# Shaping a Minibinder for a Vibrio Acyl-CoA Synthetase

The target is a Vibrio protein annotated as an acyl-CoA synthetase, and the sequence used may be just one domain of it. Its binding site consists of a short helix and the loops on either side.

Target sequence: MKKLALLTASIIMTSSAFASNITLTEQKNVDLGTFQSKEQALDAGFNLSESLQNMSSSELRAKLGLFTYTNVHDVNIDDSNVVIEEVAYARDDIQYRAILNVDYHFDAMRSND

Starting minibinder, 84 residues: SREEELERLFREALERARERLKEEEGVSEEEFNELIDRYYKGLRDWLEDFFEEHSDDGDFDEEELEKFVDLLVEFLVEFLRSQQ

A model of the two together, with the target as the first chain:
Amino acid sequence: MKKLALLTASIIMTSSAFASNITLTEQKNVDLGTFQSKEQALDAGFNLSESLQNMSSSELRAKLGLFTYTNVHDVNIDDSNVVIEEVAYARDDIQYRAILNVDYHFDAMRSND
Amino acid sequence: SREEELERLFREALERARERLKEEEGVSEEEFNELIDRYYKGLRDWLEDFFEEHSDDGDFDEEELEKFVDLLVEFLVEFLRSQQ
Repeated sequence: MKKLALLTASIIMTSSAFASNITLTEQKNVDLGTFQSKEQALDAGFNLSESLQNMSSSELRAKLGLFTYTNVHDVNIDDSNVVIEEVAYARDDIQYRAILNVDYHFDAMRSND
Repeated sequence: SREEELERLFREALERARERLKEEEGVSEEEFNELIDRYYKGLRDWLEDFFEEHSDDGDFDEEELEKFVDLLVEFLVEFLRSQQ
């Protein structure tokens, strides 16, 4: 399943009178789909978390979809957690949805246009 | 020059992404070009950062170009699906 950013973006902007760069803090919820067991769902979540922590800033930019800003750099993962939801399609058909919540921040150029 | 090399790499990446989106998602050339135009400045800026992070003494090999294309396609597919 492709990760779709259904997005609660809480933007905390820091600007200086002497600089055009801003630091943005955002959150992304990555829906990893459903799994047959809770352990598989946990593994999916934590494997993605580990993968994100090993990515470069430019790779993270792509994974987080940061293309509405310019001069994006210093993309850093601040925290993440895995949420598991039980999804019952029938009384005897329960699957486990994994969601990775990612807190991150990055620097970007403030647009004058 | 570096600018000429980056431009060549960007055009190559776009061509590969276009072919993959056509094959995998049925995206027309016109629809692809509209997406690229919408995000052009950000994508071009991103290539420059990616090149600096992943090149070794100015060398940017085929493996790194393919990785860039993979990430680009992933973003475009996610964007297209979010519009539905």

The binder meets this site with its second and third helices. On helix 2, Trp46 lies against the target's Ser58, Arg61, Ala62 and Phe67, while Asp45 and Asp49 form salt bridges with target Arg61. The binder's Tyr39, Leu43 and Phe75 also gather around target Phe67. On helix 3, Lys67 and Glu74 pair with the target's Glu59 and Lys63, respectively.

Nothing here is measured in a laboratory: every structure and outcome is a computed prediction. Each candidate is built from and compared with the current lead, initially the starting design.

## Candidate 1: D45E + F50K

Together, D45E + F50K are expected to reduce affinity greatly. Both positions are on binder helix 2, where Asp45 pairs with target Arg61 and Phe50 rests against target Ser58. Glutamate preserves the negative charge, whereas lysine replaces an aromatic surface with a flexible, charged chain. That makes F50K the likelier cause, but the candidate cannot be placed reliably on the target, so its contacts are unknown.

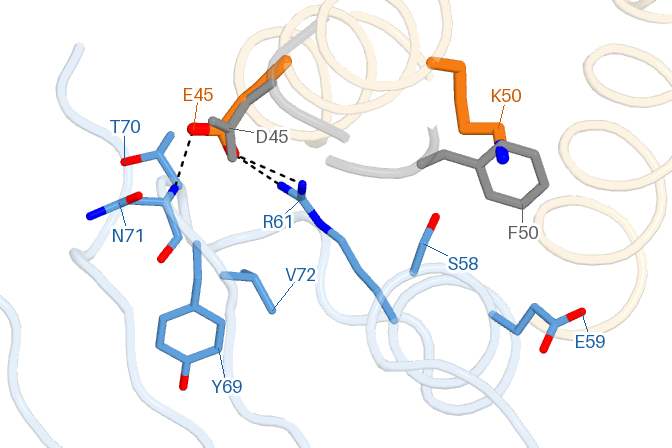
D45E + F50K near target Ser58, Glu59, Arg61 and Asn71, with old side chains in gray, new ones in orange and target residues in blue. Only one of the repeated predictions is pictured each time, with dashes for its possible hydrogen bonds; the text goes by what most predictions agree on, which may be fewer bonds.

## Candidate 2: F50S + K67A

The combination F50S + K67A is expected to reduce affinity sharply, and no dependable binding arrangement emerges. Serine removes the helix 2 ring that covers target Ser58, and alanine removes the helix 3 charge that pairs with target Glu59. Two failures involving binder Phe50 suggest that its bulk matters, although neither isolates it.

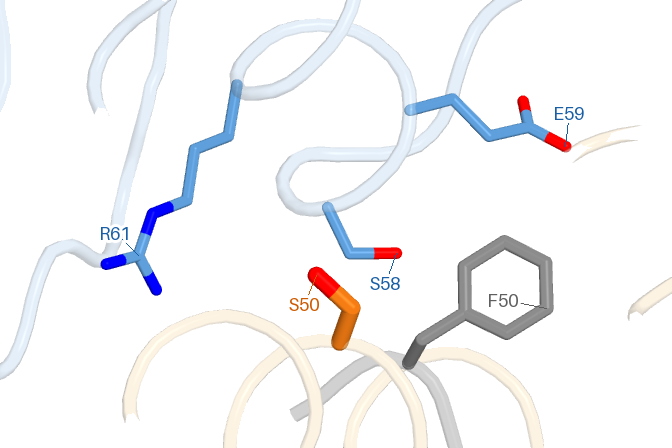
F50S, overlaid on the earlier design's pose, beside target Ser58, Glu59 and Arg61.

## Candidate 3: W46F + V77Y

With W46F + V77Y, a large reduction in affinity is expected. Binder Trp46 spans the middle of the site and hydrogen-bonds to the backbone of target Ser58. Phenylalanine is smaller and lacks the indole NH, so it probably cannot fill both roles. Val77, on binder helix 3, has no regular target contact, but a bulky tyrosine could disturb the fold. The modelled complex is too uncertain to separate these explanations.

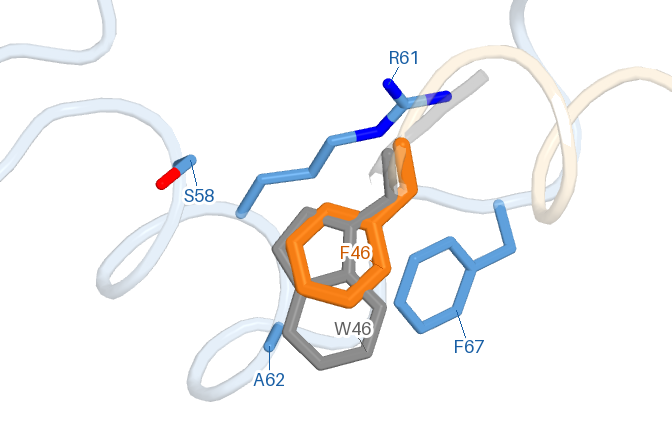
W46F among target Ser58, Arg61, Ala62 and Phe67.

## Candidate 4: D45E + K67A

Pairing D45E + K67A is expected to leave affinity about the same. Binder Glu45 retains the salt bridge to target Arg61 and the hydrogen bond to the backbone of target Asn71, and its longer chain reaches target Thr70. Meanwhile, binder Asp49 loses target Arg61, and Ala67 cannot pair with target Glu59.

The starting design remains the current lead. Because these substitutions are tolerated together, suspicion in candidates 1 and 2 falls more heavily on replacing Phe50.

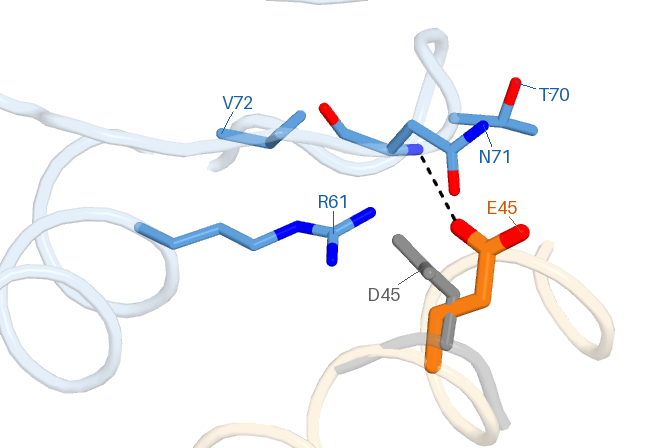
D45E beside target Arg61, Thr70, Asn71 and Val72.

## Candidate 5: L43I + L47F + H54K

The helix 2 substitutions L43I + L47F + H54K are expected to reduce affinity greatly. In the current lead, Leu43 touches target Phe67, His54 touches target Glu59, and Leu47 has no persistent target contact. A larger ring at position 47 might crowd the binder's own helices, but without a trustworthy model of the complex, contacts cannot identify the cause.

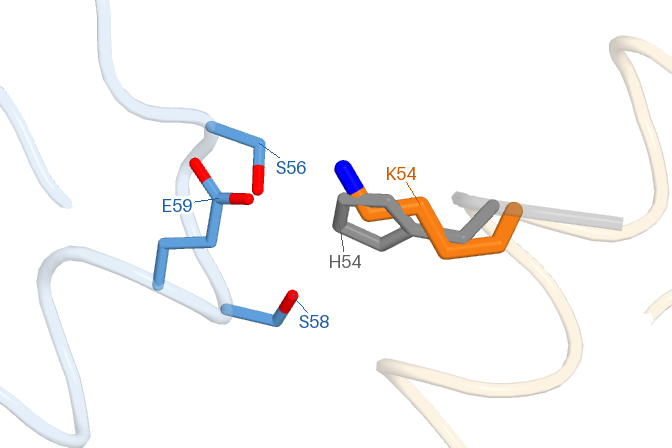
H54K, superimposed on the earlier design's pose, near target Ser56, Ser58 and Glu59.

## Candidate 6: E74P + E78K

Introducing E74P + E78K into helix 3 is expected to reduce affinity severely, and the binder's placement becomes uncertain. Proline removes the charge with which Glu74 holds target Lys63 and, lacking a backbone NH, tends to break helices. Binder Glu78 only grazes target Lys28, but reversing its charge near target lysines could add repulsion.

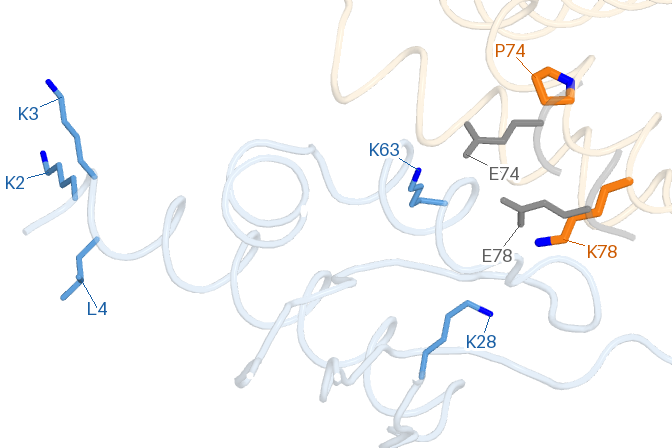
E74P + E78K with target Lys2, Lys3, Leu4, Lys28 and Lys63.

## Candidate 7: D49E + R81Q

Little change in affinity is expected from D49E + R81Q. On binder helix 2, Glu49 keeps the salt bridge to target Arg61, lies against target Ser58, and adds hydrogen bonds to the target's Ser57 and Ser58 backbone. Position 81, on helix 3, has no lasting target contact either way. The added polar bonds may merely repay the cost of displacing water. Neither substitution is kept.

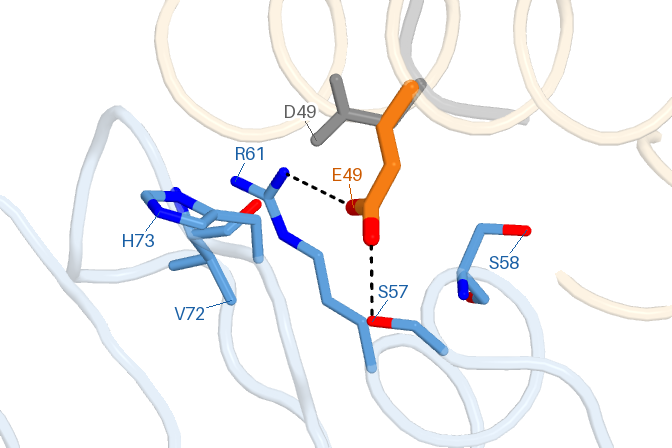
D49E near target Ser57, Ser58 and Arg61.

## Candidate 8: Y39M + D49V

The substitutions Y39M + D49V are expected to reduce affinity greatly. On binder helix 2, Met39 fails to reproduce tyrosine's packing against target Phe67, and Val49 trades the salt bridge to target Arg61 for a glancing contact with target Val72. Candidate 4 tolerates losing that bridge, so the missing ring or valine's poor fit in a helix may matter more.

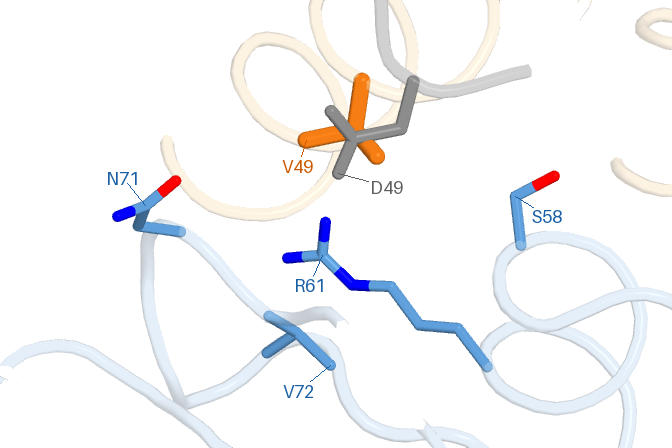
D49V with target Ser58, Arg61, Asn71 and Val72.

## Candidate 9: V27I + D45E

Combining V27I + D45E is expected to enhance affinity, and this candidate becomes the current lead. Binder Glu45 again holds the target's Arg61 and Asn71 while adding contact with Thr70, and binder Asp49 again loses its salt bridge. Position 27, in a binder loop, makes no consistent target contact before or after.

Unlike candidate 4, this design retains binder Lys67. Removing that lysine may have masked a benefit of Glu45, or Ile27 may help indirectly.

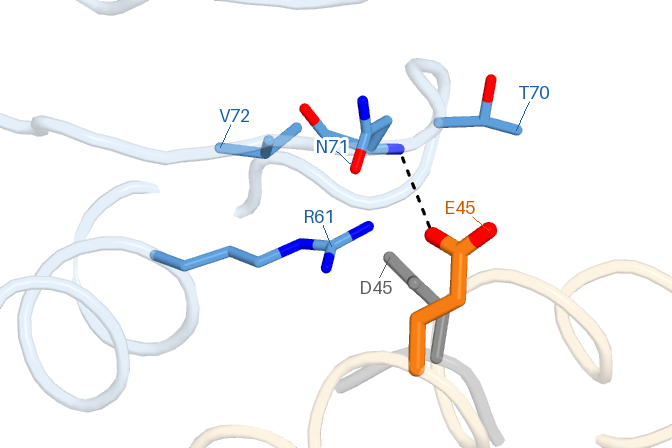
D45E alongside target Arg61, Thr70, Asn71 and Val72.

## Candidate 10: Y39L + L71F

For Y39L + L71F, the expectation is a steep reduction in affinity. The current lead's Tyr39 lies against target Phe67 and Thr68, and leucine keeps neither contact. On binder helix 3, Phe71 retains leucine's contacts with target Glu59 and Ala62 and reaches target Met55. However, the binder shifts, parting its Lys41 from target Thr70 and its Leu43 from target Phe67. Extra contact near the target's helix apparently cannot offset a looser hold on its loop.

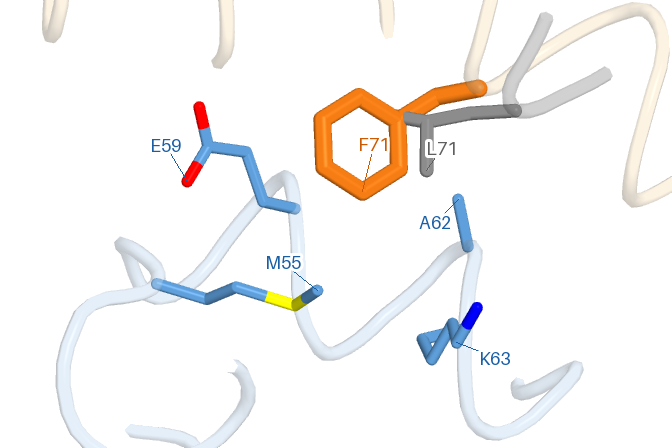
L71F among target Met55, Glu59, Ala62 and Lys63.

## Candidate 11: H54K + E74Y

The pair H54K + E74Y is expected to enhance affinity, and both pass into the current lead. On binder helix 2, Lys54 replaces histidine's hydrogen bond to target Glu59 with a salt bridge. On helix 3, Tyr74 gives up the salt bridge to target Lys63 but still lies against it, as suits an aromatic ring beside lysine's hydrocarbon chain. Either change could supply the gain, and position 74 evidently need not be acidic.

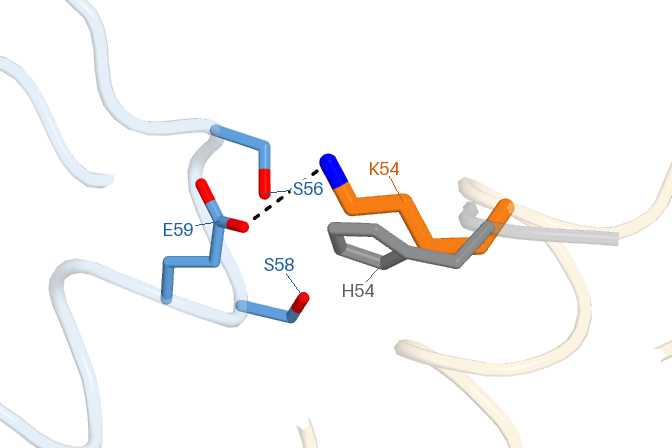
H54K beside target Ser56, Ser58 and Glu59.

## Candidate 12: L43I + L65A + R81S

With L43I + L65A + R81S, enhanced affinity is expected, and all three are carried forward. On binder helix 2, Ile43 preserves the hydrophobic contact with target Phe67, while positions 65 and 81 on helix 3 stay out of the interface.

The binder settles differently: Tyr74 gains a hydrogen bond to target Lys63, and Phe75 reaches target Ala62. Binder Phe50 and Glu53 lose packing against target Ser58, and Glu53 also loses its bond to that residue's backbone and approaches the like-charged target Glu59. This mixed exchange singles out no substitution. With L43I and H54K both accepted, L47F becomes the main suspect in candidate 5.

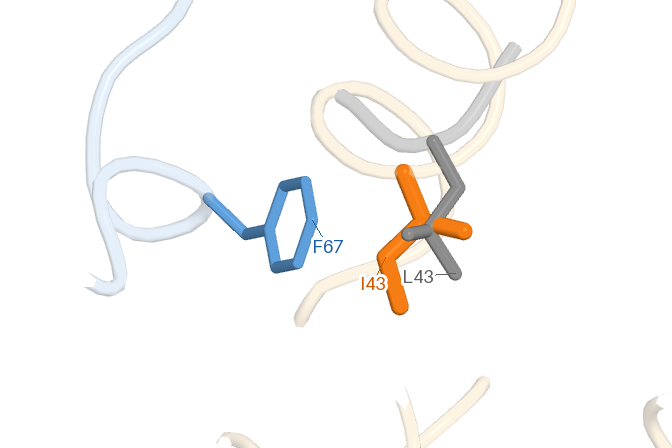
L43I next to target Phe67.

## Candidate 13: E5Q + K41P

Affinity is expected to hold roughly steady with E5Q + K41P, so the current lead stands. Position 5, on binder helix 1, lies outside the interface. On helix 2, Pro41 only brushes target Thr70, against which lysine rests, while Glu45 gains packing with target Asn71. The lysine's contact therefore seems dispensable.

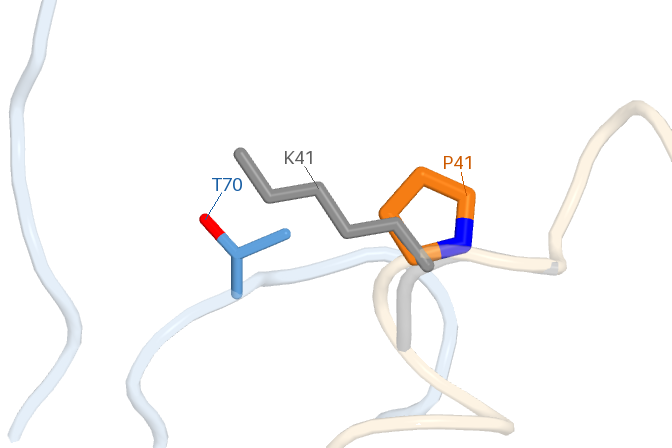
K41P beside target Thr70.

## Candidate 14: E3R + D57G + D61S

The set E3R + D57G + D61S is expected to leave affinity essentially unchanged and is not adopted. Binder Glu3 is on helix 1, and Asp57 and Asp61 are in a loop. Neither they nor their replacements engage the target, suggesting that charge at these positions matters little.

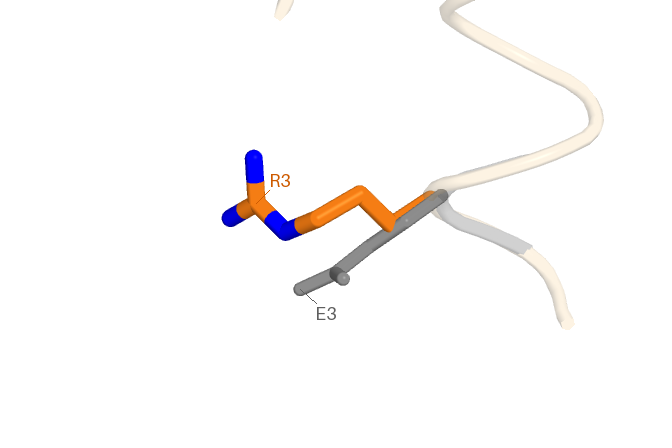
E3R, with no target residue near enough to be drawn.

## Candidate 15: F32Y + N33D + K41P

From F32Y + N33D + K41P, all on binder helix 2, no appreciable change in affinity is expected, and the current lead is retained. Positions 32 and 33 make no sustained target contact, and Pro41 again skims target Thr70. Binder Tyr39 loses its packing against target Phe67, so that contact alone probably does not explain the failures of candidates 8 and 10.

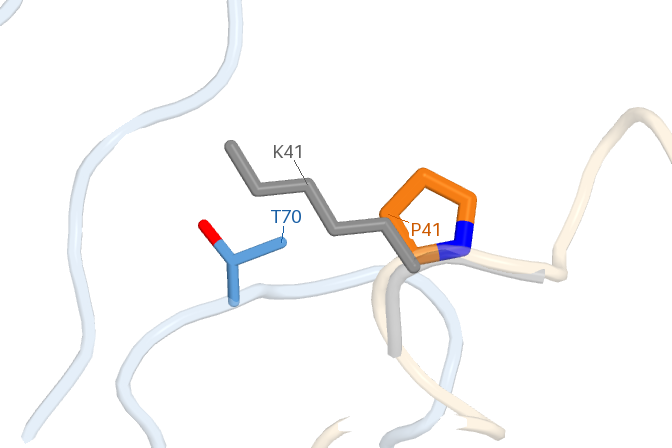
K41P near target Thr70.

## Candidate 16: Y39F + E45V

Making Y39F + E45V is expected to reduce affinity greatly. On binder helix 2, Phe39 keeps contact with target Thr68 but not Phe67. Val45, short and uncharged, loses glutamate's salt bridge, hydrogen bond and packing, and scarcely reaches target Arg61 and Asn71. Binder Asp49 regains its bridge to target Arg61, but binder Gly42 loses its backbone hydrogen bond to that arginine. Disruption of this polar network is a plausible cause, although Y39F may contribute.

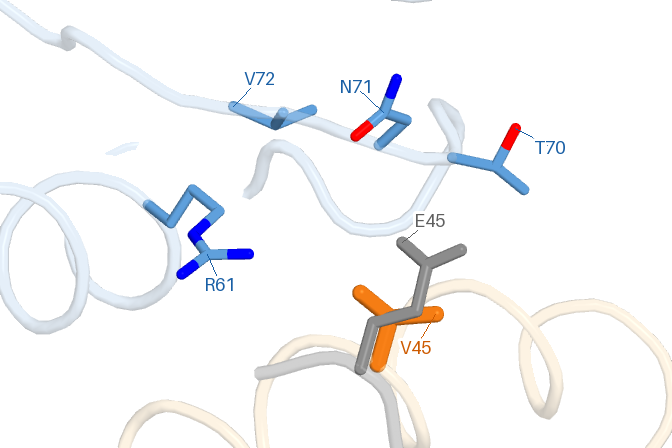
E45V with target Arg61, Thr70, Asn71 and Val72.

## What the target wants from a binder

Candidate 12 is the best design overall. It carries V27I + L43I + D45E + H54K + L65A + E74Y + R81S, which together are expected to enhance affinity greatly over the starting design.

Final sequence: SREEELERLFREALERARERLKEEEGISEEEFNELIDRYYKGIREWLEDFFEEKSDDGDFDEEEAEKFVDLLVYFLVEFLSSQQ

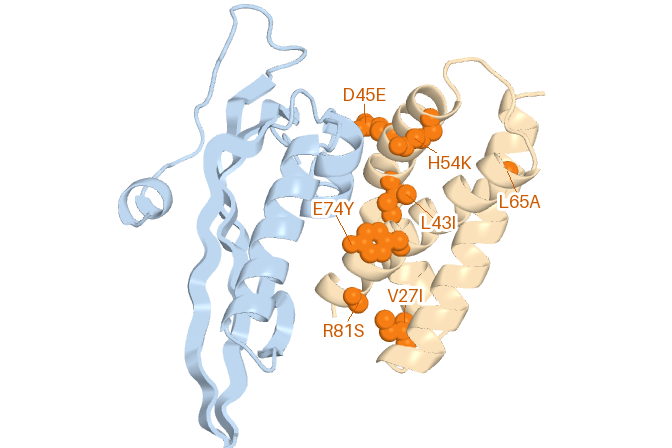
The final complex, with the target in pale blue, the binder in pale orange and side chains that differ from the start as orange spheres.

The predictions favor a hydrophobic, largely aromatic binder face. Trp46 occupies its center, and Tyr39, Ile43 and Phe79 join it around target Phe67. Binder Phe50 rests against target Glu59, and Phe75 against target Ala62 and Lys63.

Around this face, they favor polar partners for the target's charges. An acidic side chain at binder position 45, glutamate in the best design, links target Arg61 to the loop at Thr70 and Asn71, while the backbone of binder Gly42 also holds the arginine. Binder Lys54 pairs with target Glu59, Tyr74 and Glu78 engage target Lys63, and Glu53 hydrogen-bonds to target Ser56 and Ser58.

The predictions disfavor designs that replace binder Tyr39, Trp46 or Phe50, enlarge Leu47, put valine at position 45 or 49, or combine proline at 74 with lysine at 78. Each warning is an inference, because every candidate changes more than one residue.